Target, an SCP2 domain-containing protein from Actinomycetes: MTTPVLSPEWMQTYGELWNNTEATRQGLKKLSMVIEYRLAEDESRAGQIQVVLGEVVRAGAPADGVKPEFVLTANTDTWQRLGLGELPAAKAMVTREVKFRGPMAVAMANLPSLEAAMKMMGQIDGTDWSV

Starting minibinder, 69 residues: DLRAALENFIAILEGGLEALREKIEDPNATPEEIAKLARQILKAFKKFKKAFEEVVREELARRRAERGQ

Predicted starting complex, target first:
């Protein structure tokens, strides 16, 4: 049984993992924002989480009328390499393998926890990385 | 390519410095908040610097391998 990356079901699992991971849940305990992940091959295939004081309180498809504060776009190979720890997030940004839109101050202040968030993508068993 | 990576790296650094400037100019920011953001941005710059250096090393190695064929 596999689950498409960034699908609503996959995002629910991702949110549960986030809430049980110290680097994200506790490392981002002052953060409240909506984060959206997109596939560069097909940006309609996007997943969204709503974070309130470090806790994911909603995970799934992008909600109508909700404007995400962070948008991260990468192709499926890049997302997979980030999740497996094969590509550091900083390197992905320097090469623009991940395109980032959002407040740079927040990204830089929280870079280690956001790196942990990327690595969580590789910890979800049964991920279907195909587009 | 190296030029694009350099320009991306510069843009990232400029974004961090502008974020710090905005914090310094915020009338509600405390000196402690400003110092904390500065430390966080400098730590992030170190990570981006290492990432850029790795990109440079990989490109130089790629160019050397092409000449060795």
């Amino acid at each position: 049984m596999t689950t498409p990356v960034l699908s609503p079901e996959w995002m629910q699992t991702y949110g549960e993992l986030w809430n049980n991971t110290e680097a994200t849940r506790q490392g981002l305990k002052k953060l409240s924002m909506v984060i959206e992940y997109r596939l560069a091959e097909d940006e309609s295939r996007a997943g969204q989480i709503q974070v309130v004081l470090g806790e994911v309180v909603r995970a799934g498809a992008p909600a109508d009328g909700v404007k995400p504060e962070f948008v991260l776009t990468a192709n499926t190979d890049t997302w997979q390499r980030l999740g497996l720890g094969e590509l550091p997030a900083a390197k992905a940004m320097v090469t623009r393998e991940v395109k980032f839109r959002g407040p740079m101050a927040v990204a830089m202040a929280n870079l280690p926890s956001l790196e942990a968030a990327m690595k969580m993508m590789g910890q979800i068993d049964g991920t279907d990385w195909s587009v | 390519d190296l030029r694009a990576a350099l320009e991306n790296f510069i843009a990232i650094l400029e974004g961090g410095l502008e974020a710090l400037r905005e914090k310094i100019e915020d009338p509600n920011a405390t000196p402690e908040e400003i110092a904390k953001l500065a430390r966080q941005i400098l730590k992030a710059f170190k990570k981006f610097k290492k990432a850029f250096e790795e990109v440079v090393r990989e490109e130089l190695a790629r160019r050397r391998a092409e000449r060795g064929q």

The site includes a largely hydrophobic patch (the target's Ala90, Met93, Val94, Met104, Ala105, Met108, Ala109 and Leu111), with the positively charged Lys91 and Arg96 nearby. The binder meets it with two helices. All structures and outcomes here are model predictions, unverified by experiment.

Swaps are always in the binder. Each candidate is built on, and compared with, the baseline: the best design so far.

## Candidate 1

Q: What do p.Ala19Leu and p.Glu58Tyr do to the interaction?

A: They are predicted to loosen it greatly. In the baseline, helix 1's Ala19 rests on the target's Ala105, and helix 2's Glu58 forms a salt bridge with its Lys91. Leucine may crowd the first spot and tyrosine lacks the charge, but the candidate has no reliable pose to confirm either.

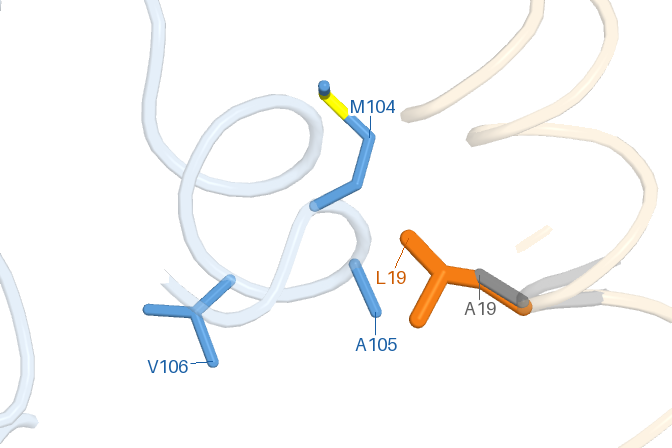
p.Ala19Leu overlaid on the baseline pose near the target's Met104, Ala105 and Val106, with the old side chain gray, the new orange and the target blue. Throughout, dashed lines are the polar contacts of just the one model drawn; the description keeps to bonds found in a majority of the models.

## Candidate 2

Q: True or false: the variant with p.Arg3Lys, p.Ile12Phe and p.Ala44Gln binds less tightly than the baseline.

A: False; predicted binding is roughly equal. Position 3 makes no lasting contact either way. On helix 1, Phe12 keeps the target's Met93 and trades Val94 for Met104 and Met108. On helix 2, position 44 shifts from Met108 to Leu111. Gains and losses may cancel.

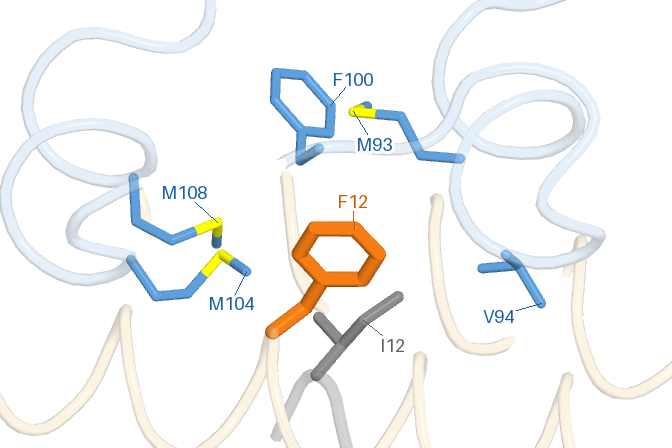
p.Ile12Phe beside the target's Met93, Val94, Met104 and Met108.

## Candidate 3

Q: Do p.Ala5Phe and p.Asn8Leu reduce affinity?

A: Yes, predicted affinity falls sharply. Ala5 only grazes the target's Val94, while Asn8 hydrogen-bonds to that residue's backbone and lies against Arg96. Leucine's side chain cannot make this bond, a plausible cause, though no dependable pose emerges.

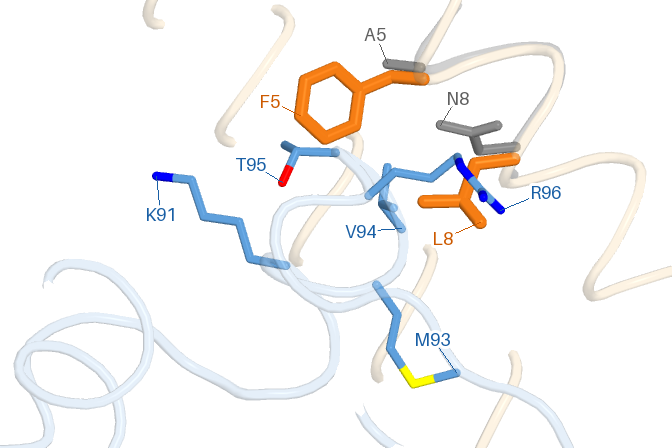
p.Asn8Leu and p.Ala5Phe overlaid on the baseline pose near the target's Val94, Thr95 and Arg96.

## Candidate 4

Q: Is it correct that the variant with p.Gln40Trp, p.Ala44Phe and p.Glu58Trp outperforms the baseline?

A: Incorrect; it is predicted to underperform badly, in a different pose. Position 40 moves from the target's Ala109 to Arg96, position 44 leaves Met108 for Met93, Val94 and Met104, and the salt bridge from 58 disappears. The large rings may not fit the original arrangement.

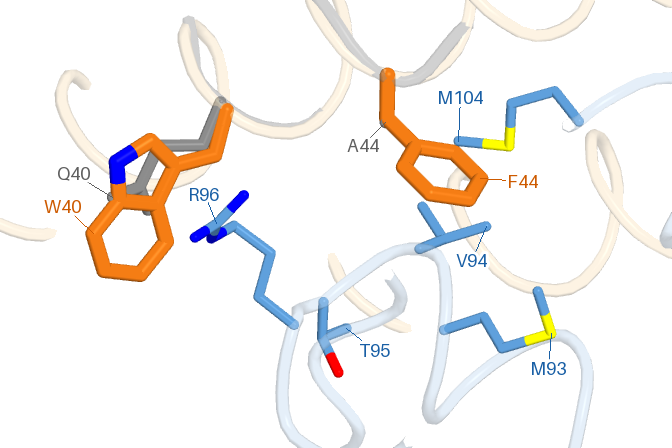
p.Ala44Phe and p.Gln40Trp near the target's Met93, Val94, Arg96 and Met104, with the old binder overlaid on the new pose.

## Candidate 5

Q: True or false: p.Gln40Lys, p.Ala44Asp and p.Phe48Val strengthen binding.

A: False; modelled binding is essentially unchanged. Lys40 hydrogen-bonds to the backbone of the target's Ala109, and Asp44 meets Leu111. Val48 touches Met108, where phenylalanine covered Ala90, Met93 and Leu111. The new bond may offset the lost packing.

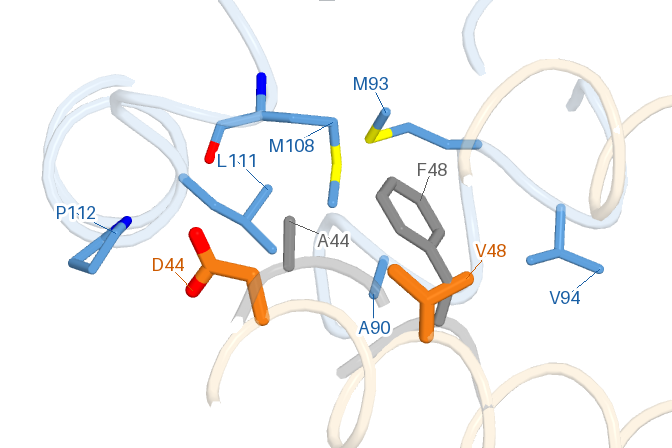
p.Phe48Val and p.Ala44Asp by the target's Ala90, Met93, Met108 and Leu111.

## Candidate 6

Q: How do p.Gln40Ile, p.Ala44Met and p.Glu54Ala affect the interaction?

A: It is predicted to become much looser. Ile40 and Met44 leave the target's Ala109 and Met108 for Pro112, with Met44 also touching Leu111. Ala54 gives up helix 2's other salt bridge to Lys91, and a new one between the binder's Lys47 and the target's Glu115 apparently cannot compensate.

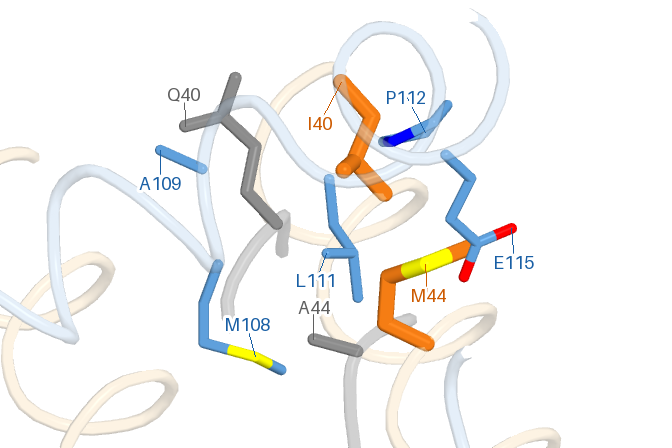
p.Ala44Met and p.Gln40Ile near the target's Met108, Ala109, Leu111 and Pro112.

## Candidate 7

Q: True or false: the variant with p.Lys47Val and p.Gly68Leu binds less tightly than the baseline.

A: False; it is predicted to bind more tightly, and both swaps enter the baseline. Position 47 lies against the target's Leu111 before and after, while 68 stays clear of the target. Uncharged valine may suit that greasy neighbour better, but the contacts alone do not explain the gain.

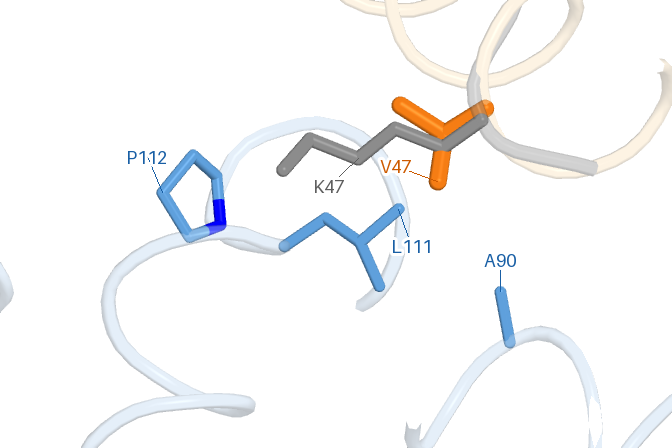
p.Lys47Val beside the target's Ala90, Leu111 and Pro112.

## Candidate 8

Q: Do p.Asn8Ser and p.Ala44Ile lower affinity?

A: Yes, computed affinity decreases. Ser8 still touches the target's Val94 but loses the backbone hydrogen bond and Arg96, perhaps because it is too short. Ile44 shifts from Met108 to Leu111. The binder's Gln40 gains backbone bonds to Met108 and Ala109, seemingly not enough.

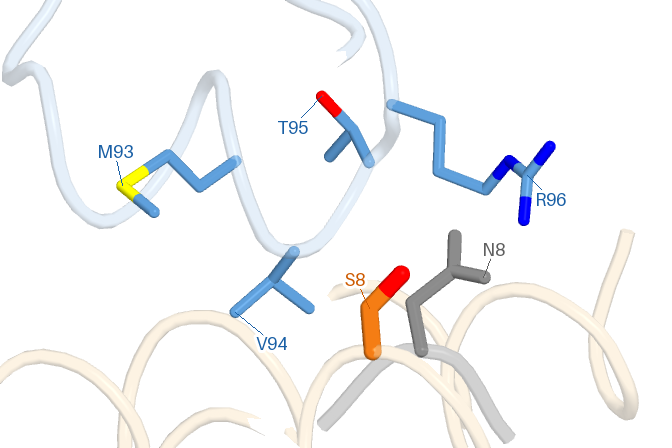
p.Asn8Ser near the target's Val94 and Arg96.

## Candidate 9

Q: Is it correct that the variant with p.Gly15His and p.Ala44Val outperforms the baseline?

A: Incorrect; its predicted binding is far poorer. His15 presses on the target's Met104, which glycine only brushed, and Val44 stays on Met108. The binder's Ala19 and Phe48 lose Ala105 and Met108 respectively, suggesting that added bulk wedges the surfaces apart.

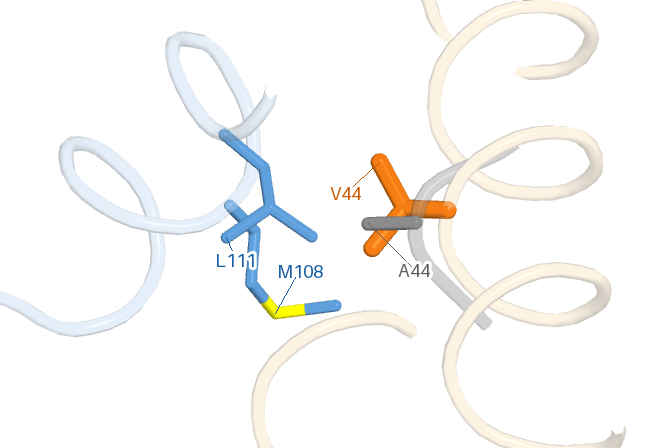
p.Ala44Val beside the target's Met108 and Leu111.

## Candidate 10

Q: True or false: p.Ala5Pro and p.Gly16Asp strengthen binding.

A: False; predicted binding gets much weaker. Pro5 skims the target's Val94 as alanine did, but proline can disrupt helix 1. Asp16 puts a charge against the hydrophobic Met108, which glycine scarcely reached, and the binder's Phe45 loses that contact. Either swap could be responsible.

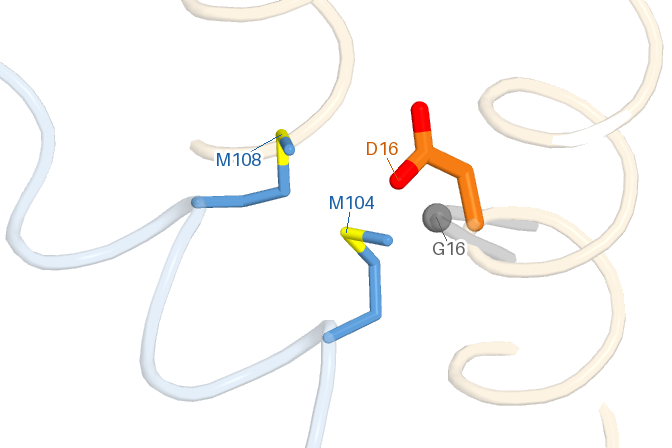
p.Gly16Asp next to the target's Met104 and Met108.

## Candidate 11

Q: What do p.Asn8Glu and p.Leu37Trp do to the interaction?

A: They loosen it in the model. Glu8 gains a salt bridge with the target's Arg96 but loses the bond to Val94's backbone, having no side-chain hydrogen to donate. That may be a poor trade. On helix 2, Trp37 settles on Ala109, where leucine only grazed Ala105, and the binder's Gln40 loses Ala109.

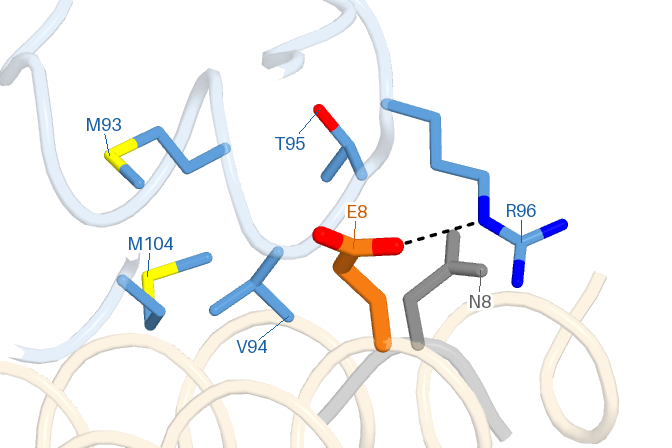
p.Asn8Glu by the target's Val94 and Arg96.

## Candidate 12

Q: True or false: the variant with p.Leu37Val and p.Phe45Arg binds less tightly than the baseline.

A: True, it is expected to bind less tightly. Val37 falls out of contact, and Arg45 hardly reaches the target's Met108. Methionine packs well against aromatic rings, so replacing this one with a charged group probably costs.

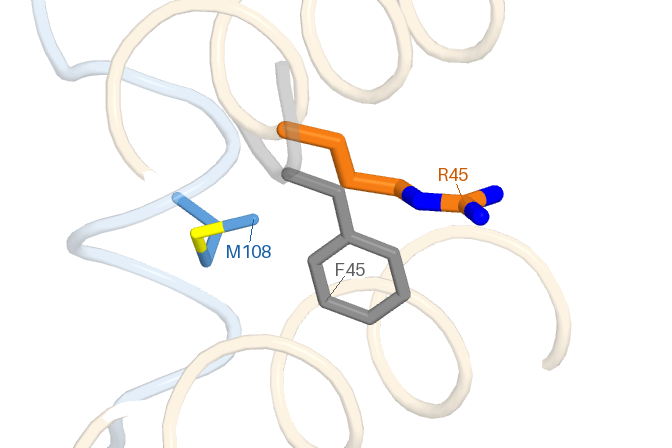
p.Phe45Arg near the target's Met108.

## Candidate 13

Q: Do p.Ala5Lys and p.Ile12Val reduce affinity?

A: Yes, modelled affinity decreases. Lys5 reaches the target's Thr95, while Val12 exchanges Met93 and Val94 for Met104 and Met108. The smaller valine may fill this hydrophobic area less well.

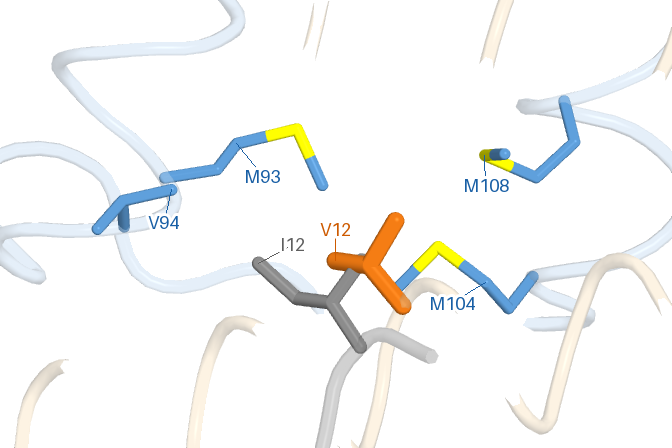
p.Ile12Val among the target's Met93, Val94, Met104 and Met108.

## Candidate 14

Q: Is it correct that the variant with p.Ile12Met, p.Ala44Asn and p.Phe48Val outperforms the baseline?

A: Correct; it is predicted to bind better, and all three swaps enter the baseline. Met12 leaves the target's Val94 but spans Ala90, Met93, Met104 and Met108. Val48 keeps only Met108, so flexible methionine may be filling space that phenylalanine vacates. Asn44 hydrogen-bonds to Met108's backbone and touches Leu111. No single swap can be credited.

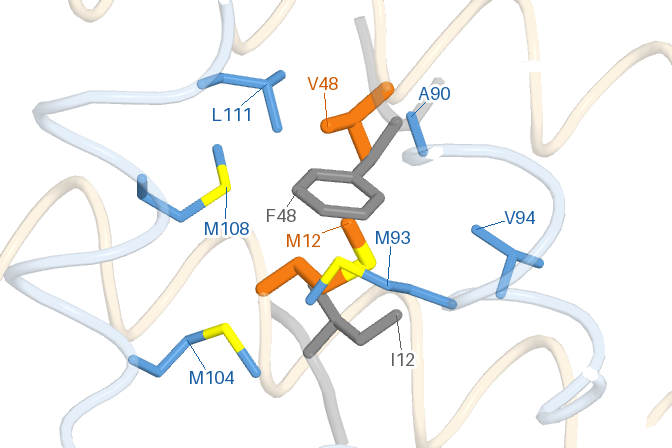
p.Ile12Met and p.Phe48Val by the target's Ala90, Met93, Met104 and Met108.

## Candidate 15

Q: True or false: p.Ala5Gly and p.Glu54Lys strengthen binding.

A: False; computed binding gets weaker. Lys54 replaces a salt bridge with a like charge beside the target's Lys91, so repulsion is a likely cause. Gly5 still grazes Val94 but may make helix 1 less stable.

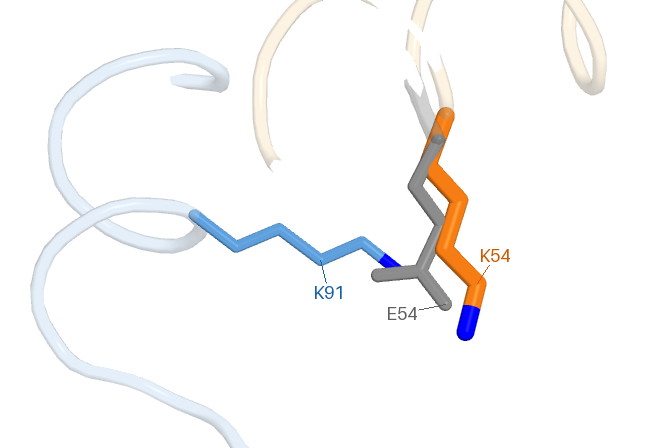
p.Glu54Lys near the target's Lys91.

## Candidate 16

Q: How do p.Met12Leu, p.Leu37Val and p.Asn44Leu affect the interaction?

A: They are predicted to loosen it considerably. Leu12 keeps the target's three methionines but misses Ala90, and Val37 loses a faint touch on Ala109. Leu44 lies against Met108, Leu111 and Pro112 without the backbone hydrogen bond. The binder's Ile41, Phe45 and Val47 also lose contacts, suggesting that helix 2 sits less snugly.

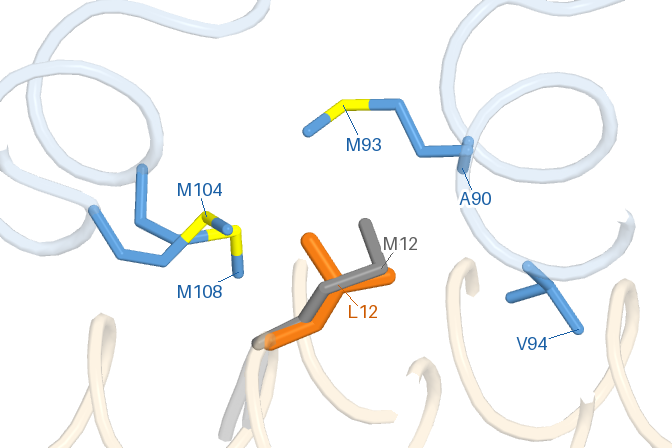
p.Met12Leu among the target's Ala90, Met93, Met104 and Met108.

## What the target wants

Candidate 14 is the overall best, carrying p.Ile12Met, p.Ala44Asn, p.Lys47Val, p.Phe48Val and p.Gly68Leu. It has a confidently modelled interface and is predicted to bind far better than the start.

Final sequence: DLRAALENFIAMLEGGLEALREKIEDPNATPEEIAKLARQILKNFKVVKKAFEEVVREELARRRAERLQ

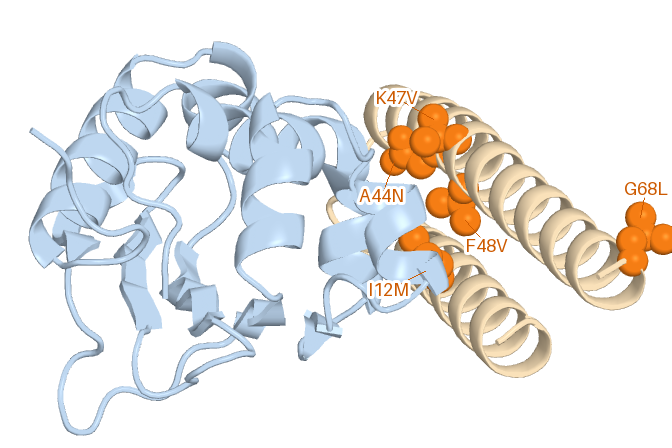
The final complex, with the target pale blue, the binder pale orange and the changed side chains as orange spheres.

Because swaps always come in groups, each lesson is an inference. The predictions favor a hydrophobic core on the binder: flexible Met12 across the target's methionines, Phe45 and Val48 on Met108, Val47 on Leu111, and Ala51 and Val55 near Lys91.

Around that core, they favor Asn8 and Asn44 bonding to the backbones of the target's Val94 and Met108, and acidic Glu54 and Glu58 paired with its Lys91.

They disfavor replacing Asn8, removing either acid, and putting bulk or charge at the binder's small positions 15, 16 and 19. They also disfavor larger hydrophobic side chains at 44: every candidate with one loses ground, whereas those with a polar swap there hold steady or improve.